# Tuning a minibinder against a DUF3263 protein

The target is a DUF3263 domain-containing protein from Actinomycetota, and the sequence used here may be a single domain of it. The site is mostly helical, with a pair of neighbouring tryptophans close to a stretch rich in arginine and lysine.

Target sequence: MVSVDDPATEASDLADREQRILAFERQWWKLEGSKEQAIRNEFGFSPTRYYQLLNGLVDRPEALAYDPMTVKRLRRLRANRRRQRTARQLGIQL

Starting binder, 92 residues: SEISAEEAKKILKKDLKKFKKAKPEESDKIFYEILEKIMIILGEDPSEDSDKEIVSALESHAKYFTKKQAKKLLEVLKDQGLDDYVHNILKN

Computed backbone of the complex, before any changes:
Amino acid sequence: MVSVDDPATEASDLADREQRILAFERQWWKLEGSKEQAIRNEFGFSPTRYYQLLNGLVDRPEALAYDPMTVKRLRRLRANRRRQRTARQLGIQL
Amino acid sequence: SEISAEEAKKILKKDLKKFKKAKPEESDKIFYEILEKIMIILGEDPSEDSDKEIVSALESHAKYFTKKQAKKLLEVLKDQGLDDYVHNILKN
Repeated sequence: MVSVDDPATEASDLADREQRILAFERQWWKLEGSKEQAIRNEFGFSPTRYYQLLNGLVDRPEALAYDPMTVKRLRRLRANRRRQRTARQLGIQL
Repeated sequence: SEISAEEAKKILKKDLKKFKKAKPEESDKIFYEILEKIMIILGEDPSEDSDKEIVSALESHAKYFTKKQAKKLLEVLKDQGLDDYVHNILKN
């Protein structure tokens, strides 16, 4: 990847890898192959490790400041999954 | 700096109309513009009604996606937790 959206902003509170993960979440669908293959190609580690890093990153205020649209979208996705999981455990149909 | 979910929904509808009439050489560009608007809407309007509105609009245009585009769209919607709504896109 040649650059992120705004290199002058840098977001010194995020490591380079964390910035690359958010950039990947903005554009992975433009890459060839499945998301899992693109993760391996871009980062050199497993999808399991990728999602562990992503889930931790989404909670951080500095990630929200760096890429608010992406972080808001990912927070919404996680909240919906938590509600669906809780409903199943309680026997409530959504 | 970011457009509202309401604005993105209007543009999405406009992009889908353009997509319906797109020449083959324009098709992928407009397809990726559609995906971009979907991502903005999902980030800016967290409602389930908005999710259903997005999927309904996509399903009503299902026959205009190429097989490659529909497969990519389904992967994206599954990644975003919308796969309960999208079973019909590949059946056209």

All structures and binding effects here come from computer modelling, with nothing measured in the lab.

At the start, binder helix 2 lies against target W29 and R73, helix 4 covers target W28, W29 and K35, and helix 3 and the loop before it meet target R76. Each round makes a swap in the best design so far, which I call the reference.

## Helices 2 and 3 and the periphery

Round 1 tries Y32->L in binder helix 2, where the tyrosine rests against target W29 and K30. The modelled interface improves, and this design becomes the reference. Leucine keeps the contact with K30 and gives up the one with W29, so the contacts alone don't explain the gain. Possibly a smaller hydrophobic side chain lets the helix settle more comfortably.

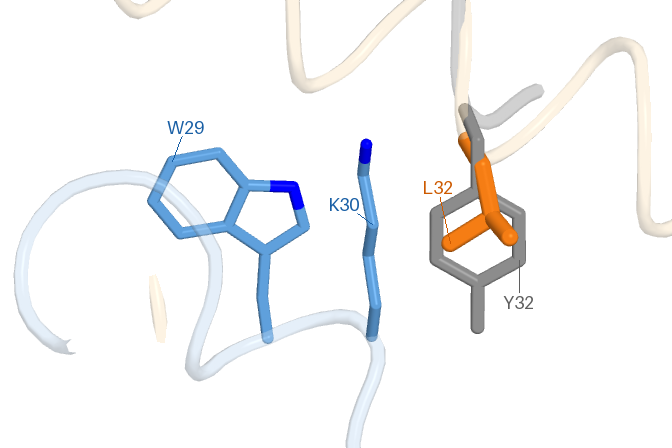
Y32->L beside target W29 and K30, with the old side chain in gray, the new one in orange and target residues in blue. Only one of the repeated predictions is pictured each time, with dashes for its possible hydrogen bonds; the discussion ignores those that don't recur across predictions.

Round 2 makes E48->G in binder helix 3, at a glutamate that only grazes target L94. The ranking hardly moves, so the reference stays. Glycine sits at the fringe of target R76, which gains a backbone hydrogen bond from binder D45 while losing its bond to binder L42 and its packing with P46. These shifts may simply cancel out.

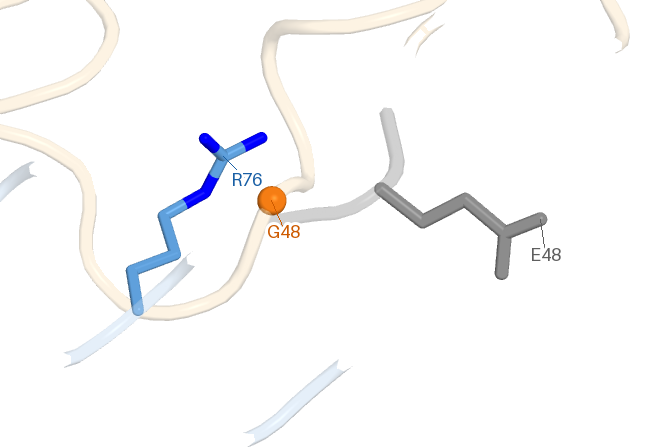
E48->G near target R76, with the old binder superimposed on the new pose.

In round 3 the swap is L42->G in helix 2. This leucine lies against target R73 and R76, and its backbone hydrogen-bonds to R76. The variant ranks lower. Glycine has no lasting contact with the target, and the hydrogen bond from binder Q80 to target R73 also goes. Leucine probably supports the nonpolar stems of the arginines, and glycine may loosen the helix as well.

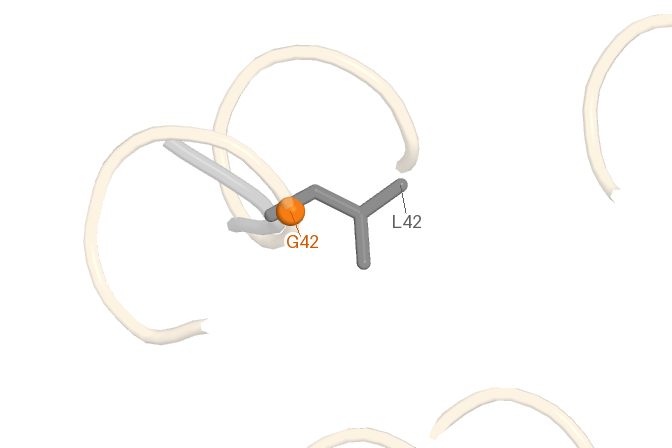
L42->G, with the old binder overlaid on the new pose and no target residue near enough to show.

Round 4 tests D84->E at a binder loop aspartate that brushes target Q84. The calculation has no real preference, and D84 stays. The longer glutamate reaches far enough to hydrogen-bond with Q84, but a bond between flexible side chains at the rim probably offers little over bonding to water.

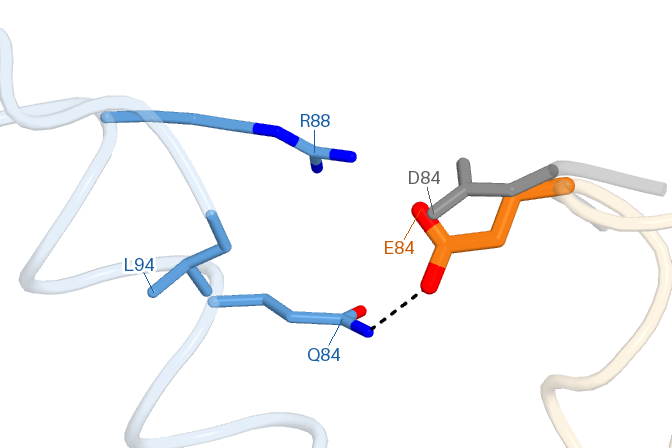
D84->E with target Q84, R88 and L94.

Round 5 returns to helix 2 with E44->Q, where the glutamate forms a salt bridge with the target's K72. This is predicted to weaken binding. Glutamine loses the bridge and makes only glancing contact with target M69 and R76. Since the two side chains are nearly the same size, the negative charge is likely what suits this basic surface.

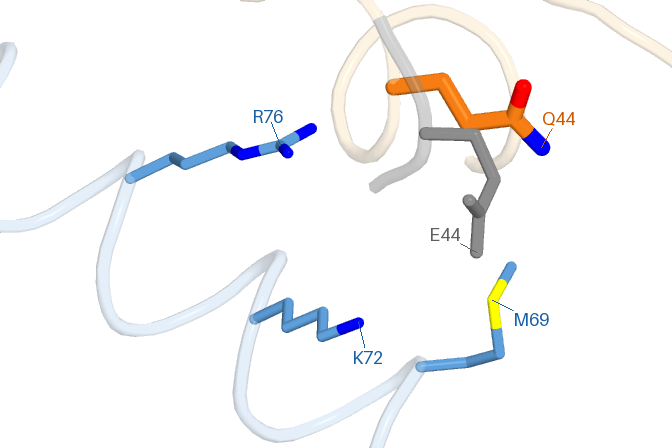
E44->Q with target M69, K72 and R76.

Round 6 looks at F19->L in binder helix 1, where the phenylalanine has no persistent contact with the target. It ranks about level with the reference and is not kept. Leucine stays clear of the target too. The backbone bond from binder L42 to target R76 disappears without apparent cost, which suggests that this bond matters little.

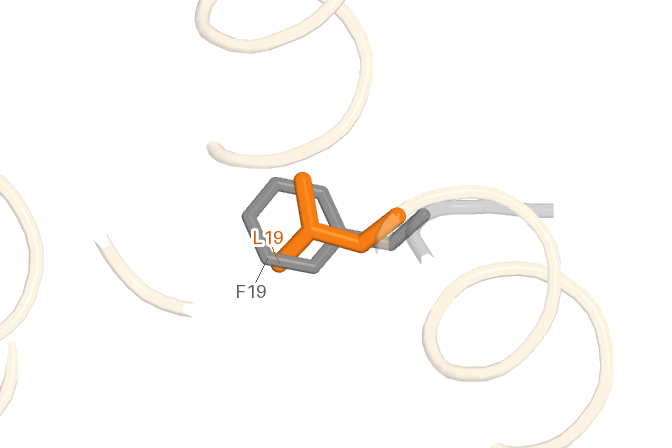
F19->L, with no target residue close enough to appear.

## Helix 4 and the tryptophan pair

Round 7 introduces E75->K. The binder's glutamate sits against target W28 and S34 and hydrogen-bonds to the backbone of target K35. The swap is strongly disfavored by the calculation. Lysine retains just a faint contact with W28. A carboxylate can accept a hydrogen bond from a backbone NH and lysine cannot, which probably explains part of the drop. A positive charge near K35 may add repulsion.

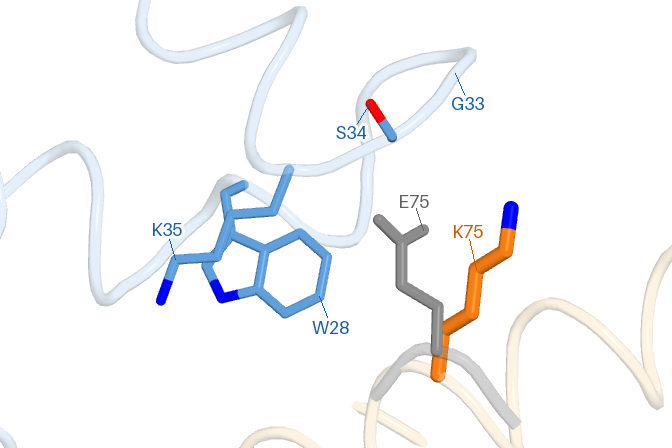
E75->K with target W28, G33, S34 and K35.

Next door, round 8 makes V76->N at a binder valine nestled against target W28 and W29. The modelled interface deteriorates sharply. Asparagine still meets W28 but no longer W29, and binder L32 comes away from target K30. The likely problem is a polar amide placed against aromatic rings, where it sheds water without finding good hydrogen-bond partners.

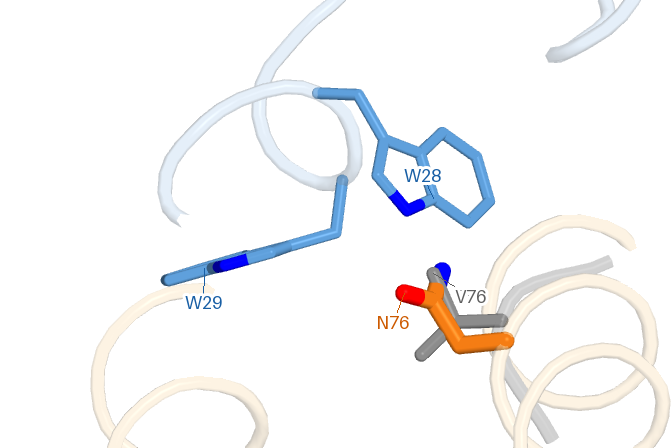
V76->N beside target W28 and W29.

Round 9 tries E75->G, again replacing the glutamate that engages target W28, S34 and the K35 backbone. The design ranks lower, though the drop is smaller than with lysine. Glycine only skims W28, and the hydrogen bond is gone. Taken together, the two variants suggest that losing the glutamate's contacts is costly and that reversing its charge costs more.

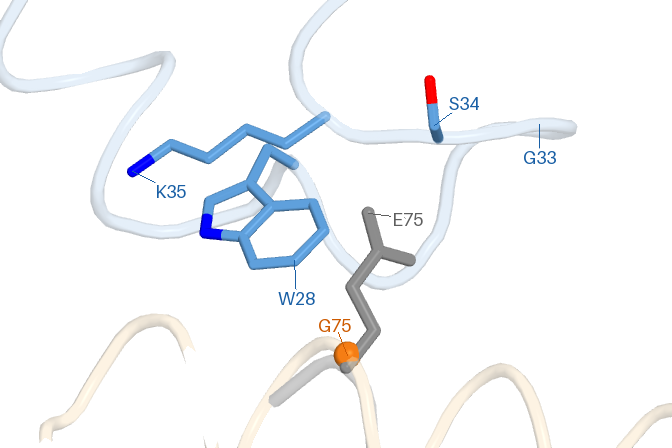
E75->G with target W28, G33, S34 and K35.

Round 10 is D79->V. The binder's aspartate lies against target W28 and K35, forms a salt bridge with K35 and makes a backbone hydrogen bond to target R81, although it also sits near the like-charged target E25. Predicted binding weakens greatly. Valine still leans on W28 and K35, but the salt bridge and the R81 bond are lost. Those polar interactions seem to outweigh any repulsion from E25.

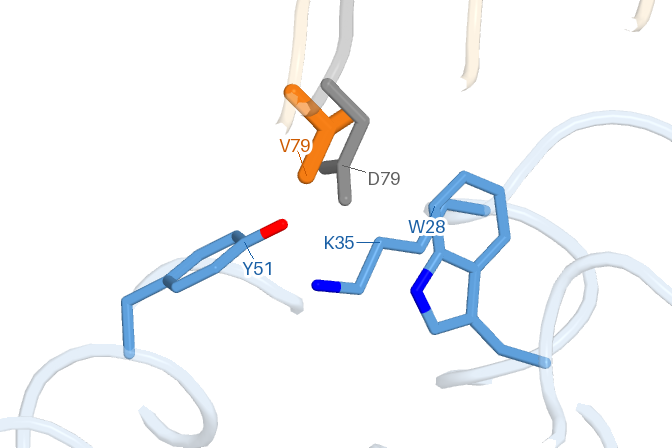
D79->V with target W28, K35 and Y51.

In round 11, K72->E changes the binder's own K72, which rests on target W29 and hydrogen-bonds to the backbone of target G33. It ranks far lower. Glutamate makes only marginal contact with target W28 and W29 and loses the bond. Lysine can donate hydrogen bonds to backbone carbonyls and sit favorably against an electron-rich ring, so a carboxylate is plausibly a poor match on both counts.

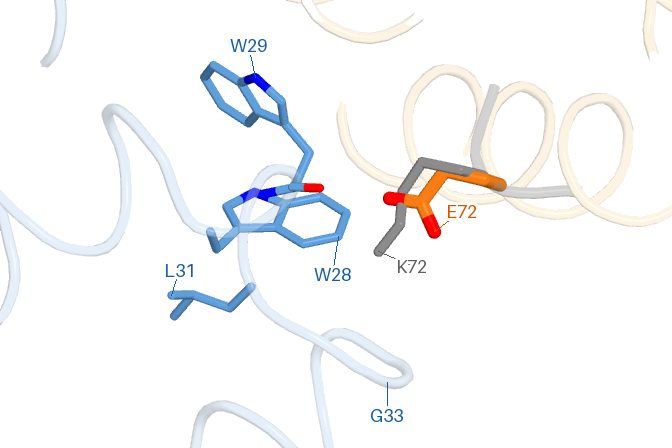
Binder K72->E with target W28, W29, L31 and G33.

## Helix 2 and the loop that follows it

Round 12 puts G43->Y near the end of binder helix 2, where glycine only lightly meets target M69, K72 and R73. The calculation favors it, and the reference now carries L32 and Y43. Tyrosine fits against target R26, T70 and R73 and hydrogen-bonds to the backbone of target E25.

Its neighbours rearrange too. Binder M39 moves from target R73 to R26, E44 forms a salt bridge with R26, E36 meets target W29, and L32 leaves target K30. The ring appears to fill space between two target helices, reseating helix 2 as it does so.

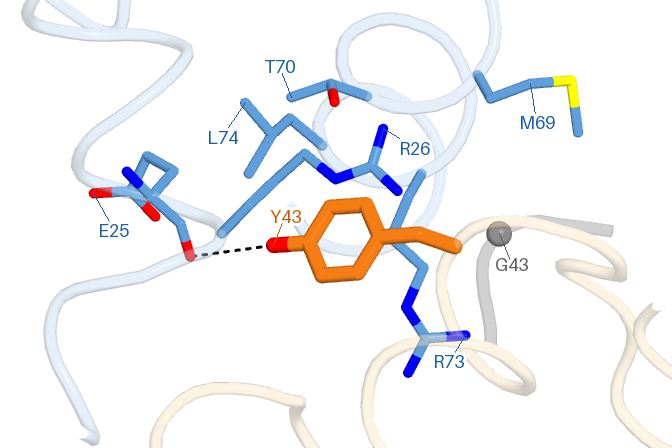
G43->Y among target E25, R26, M69, T70, R73 and L74.

Round 13 makes L35->A in helix 2, at a leucine resting on target W29. The modelled interface is essentially as good as before, and the reference keeps leucine. Alanine still reaches W29, so the helix probably runs close enough to the ring for a methyl group to suffice.

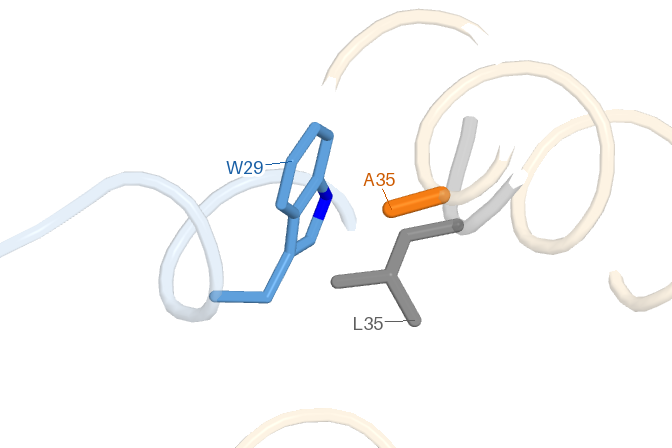
L35->A beside target W29.

Round 14 tries S47->A in the binder loop after helix 2, where serine makes a backbone hydrogen bond to target R76. The variant ranks higher, and A47 joins the reference. Alanine merely grazes R76, and the salt bridge from binder D51 to R76 is lost, as is the backbone bond from Q80 to target R73. Meanwhile, binder Y43 gains contact with target L74. The benefit may be indirect, with the loop letting the tyrosine seat more fully.

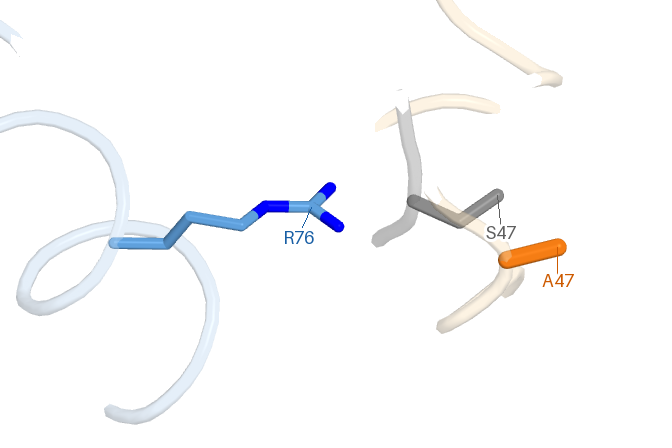
S47->A near target R76.

Round 15 follows with A47->Q, replacing the alanine at the edge of target R76. Predicted binding is about unchanged, so alanine stays. Glutamine finds no stable partner on the target. That such different side chains tie suggests the previous gain came from removing serine more than from anything specific to alanine.

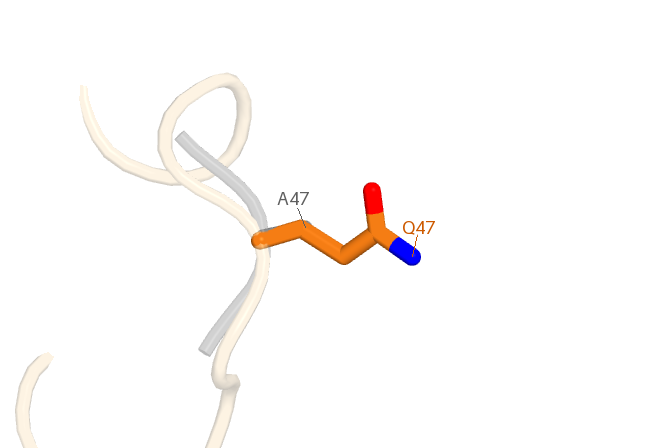
A47->Q, with no target residue within drawing range.

## Across the faces of helices 2 and 4

Round 16 tests K72->Y in binder helix 4. In the current reference, this lysine lies on target W29 and hydrogen-bonds to its backbone. The two designs rank about equally, and lysine is retained. Tyrosine reproduces both interactions. Given the glutamate result, the position seems to need a hydrogen-bond donor that can lie against the ring, with positive charge optional.

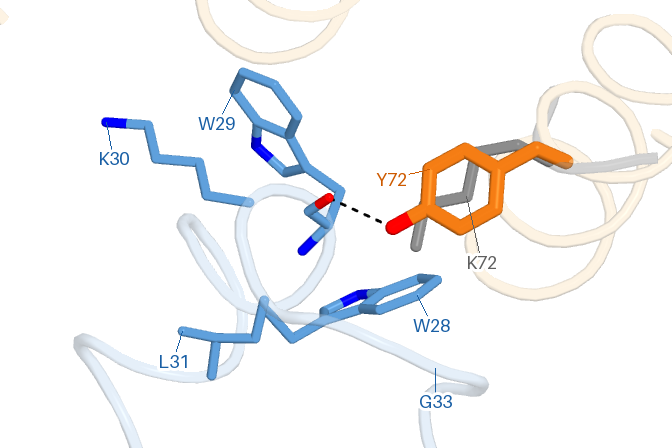
Binder K72->Y with target W28, W29, K30, L31 and G33.

Round 17 reverses a charge with E36->R in helix 2, where glutamate leans on target W29. The calculation is indifferent, and the reference stands. Arginine leans on W29 as well, so the contact probably uses the methylene groups common to both side chains.

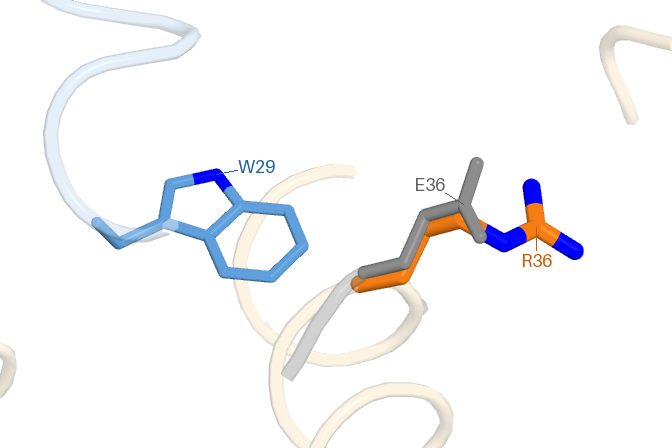
E36->R beside target W29.

Round 18 makes D79->A in helix 4. Still near target E25, the aspartate now hydrogen-bonds to target W28, in addition to its packing with W28 and K35, its K35 salt bridge and its backbone bond to R81. The swap is disfavored. Alanine preserves only the R81 bond. As with valine, losing the carboxylate is the likely cause. The drop is milder here, but the references differ, so compare them cautiously.

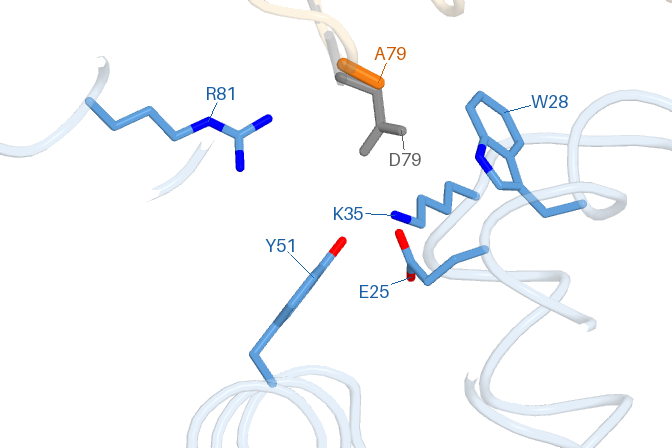
D79->A with target E25, W28, K35, Y51 and R81.

Round 19 tries Y43->M in helix 2, where tyrosine contacts target R26, T70, R73 and L74. The modelled interface deteriorates badly. Methionine holds on to R26 and R73 but misses T70 and L74, and binder M39 loses contact with R26. A slender, flexible chain apparently cannot fill this space as the broad ring does.

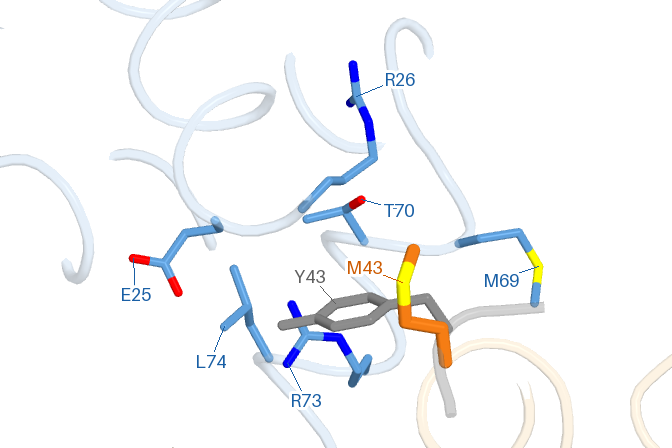
Y43->M among target E25, R26, M69, T70, R73 and L74.

## The whole interface

The best design is the one from round 14, carrying Y32->L + G43->Y + S47->A. It ranks far higher than the start, and its interface is predicted with confidence.

Final binder: SEISAEEAKKILKKDLKKFKKAKPEESDKIFLEILEKIMIILYEDPAEDSDKEIVSALESHAKYFTKKQAKKLLEVLKDQGLDDYVHNILKN

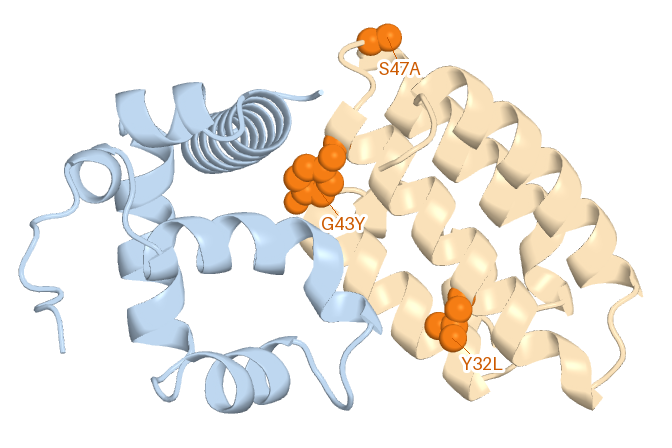
The final complex, with the target in pale blue, the binder in pale orange and side chains that differ from the start as orange spheres.

On binder helix 4, the predictions favor a compact hydrophobic residue among specific polar ones. That means valine at 76 against target W28, glutamate at 75 for the backbone of target K35, and aspartate at 79 for its charged side chain. Binder position 72 suits a donor that can also lie on target W29, either lysine or tyrosine.

On helix 2, they favor tyrosine at 43 to span target R26, T70, R73 and L74, flanked by leucine at 42 and an acid at 44. Leucine is preferred to tyrosine at 32, and alanine to serine at loop position 47, where glutamine does about as well. Binder positions 19, 35, 36, 48 and 84 each tolerate the one swap tried.

The calculations argue against reversing the charge at binder 72 or 75, removing the acid at 44, 75 or 79, putting a polar amide at 76, cutting 42 back to glycine, or trading the ring at 43 for methionine.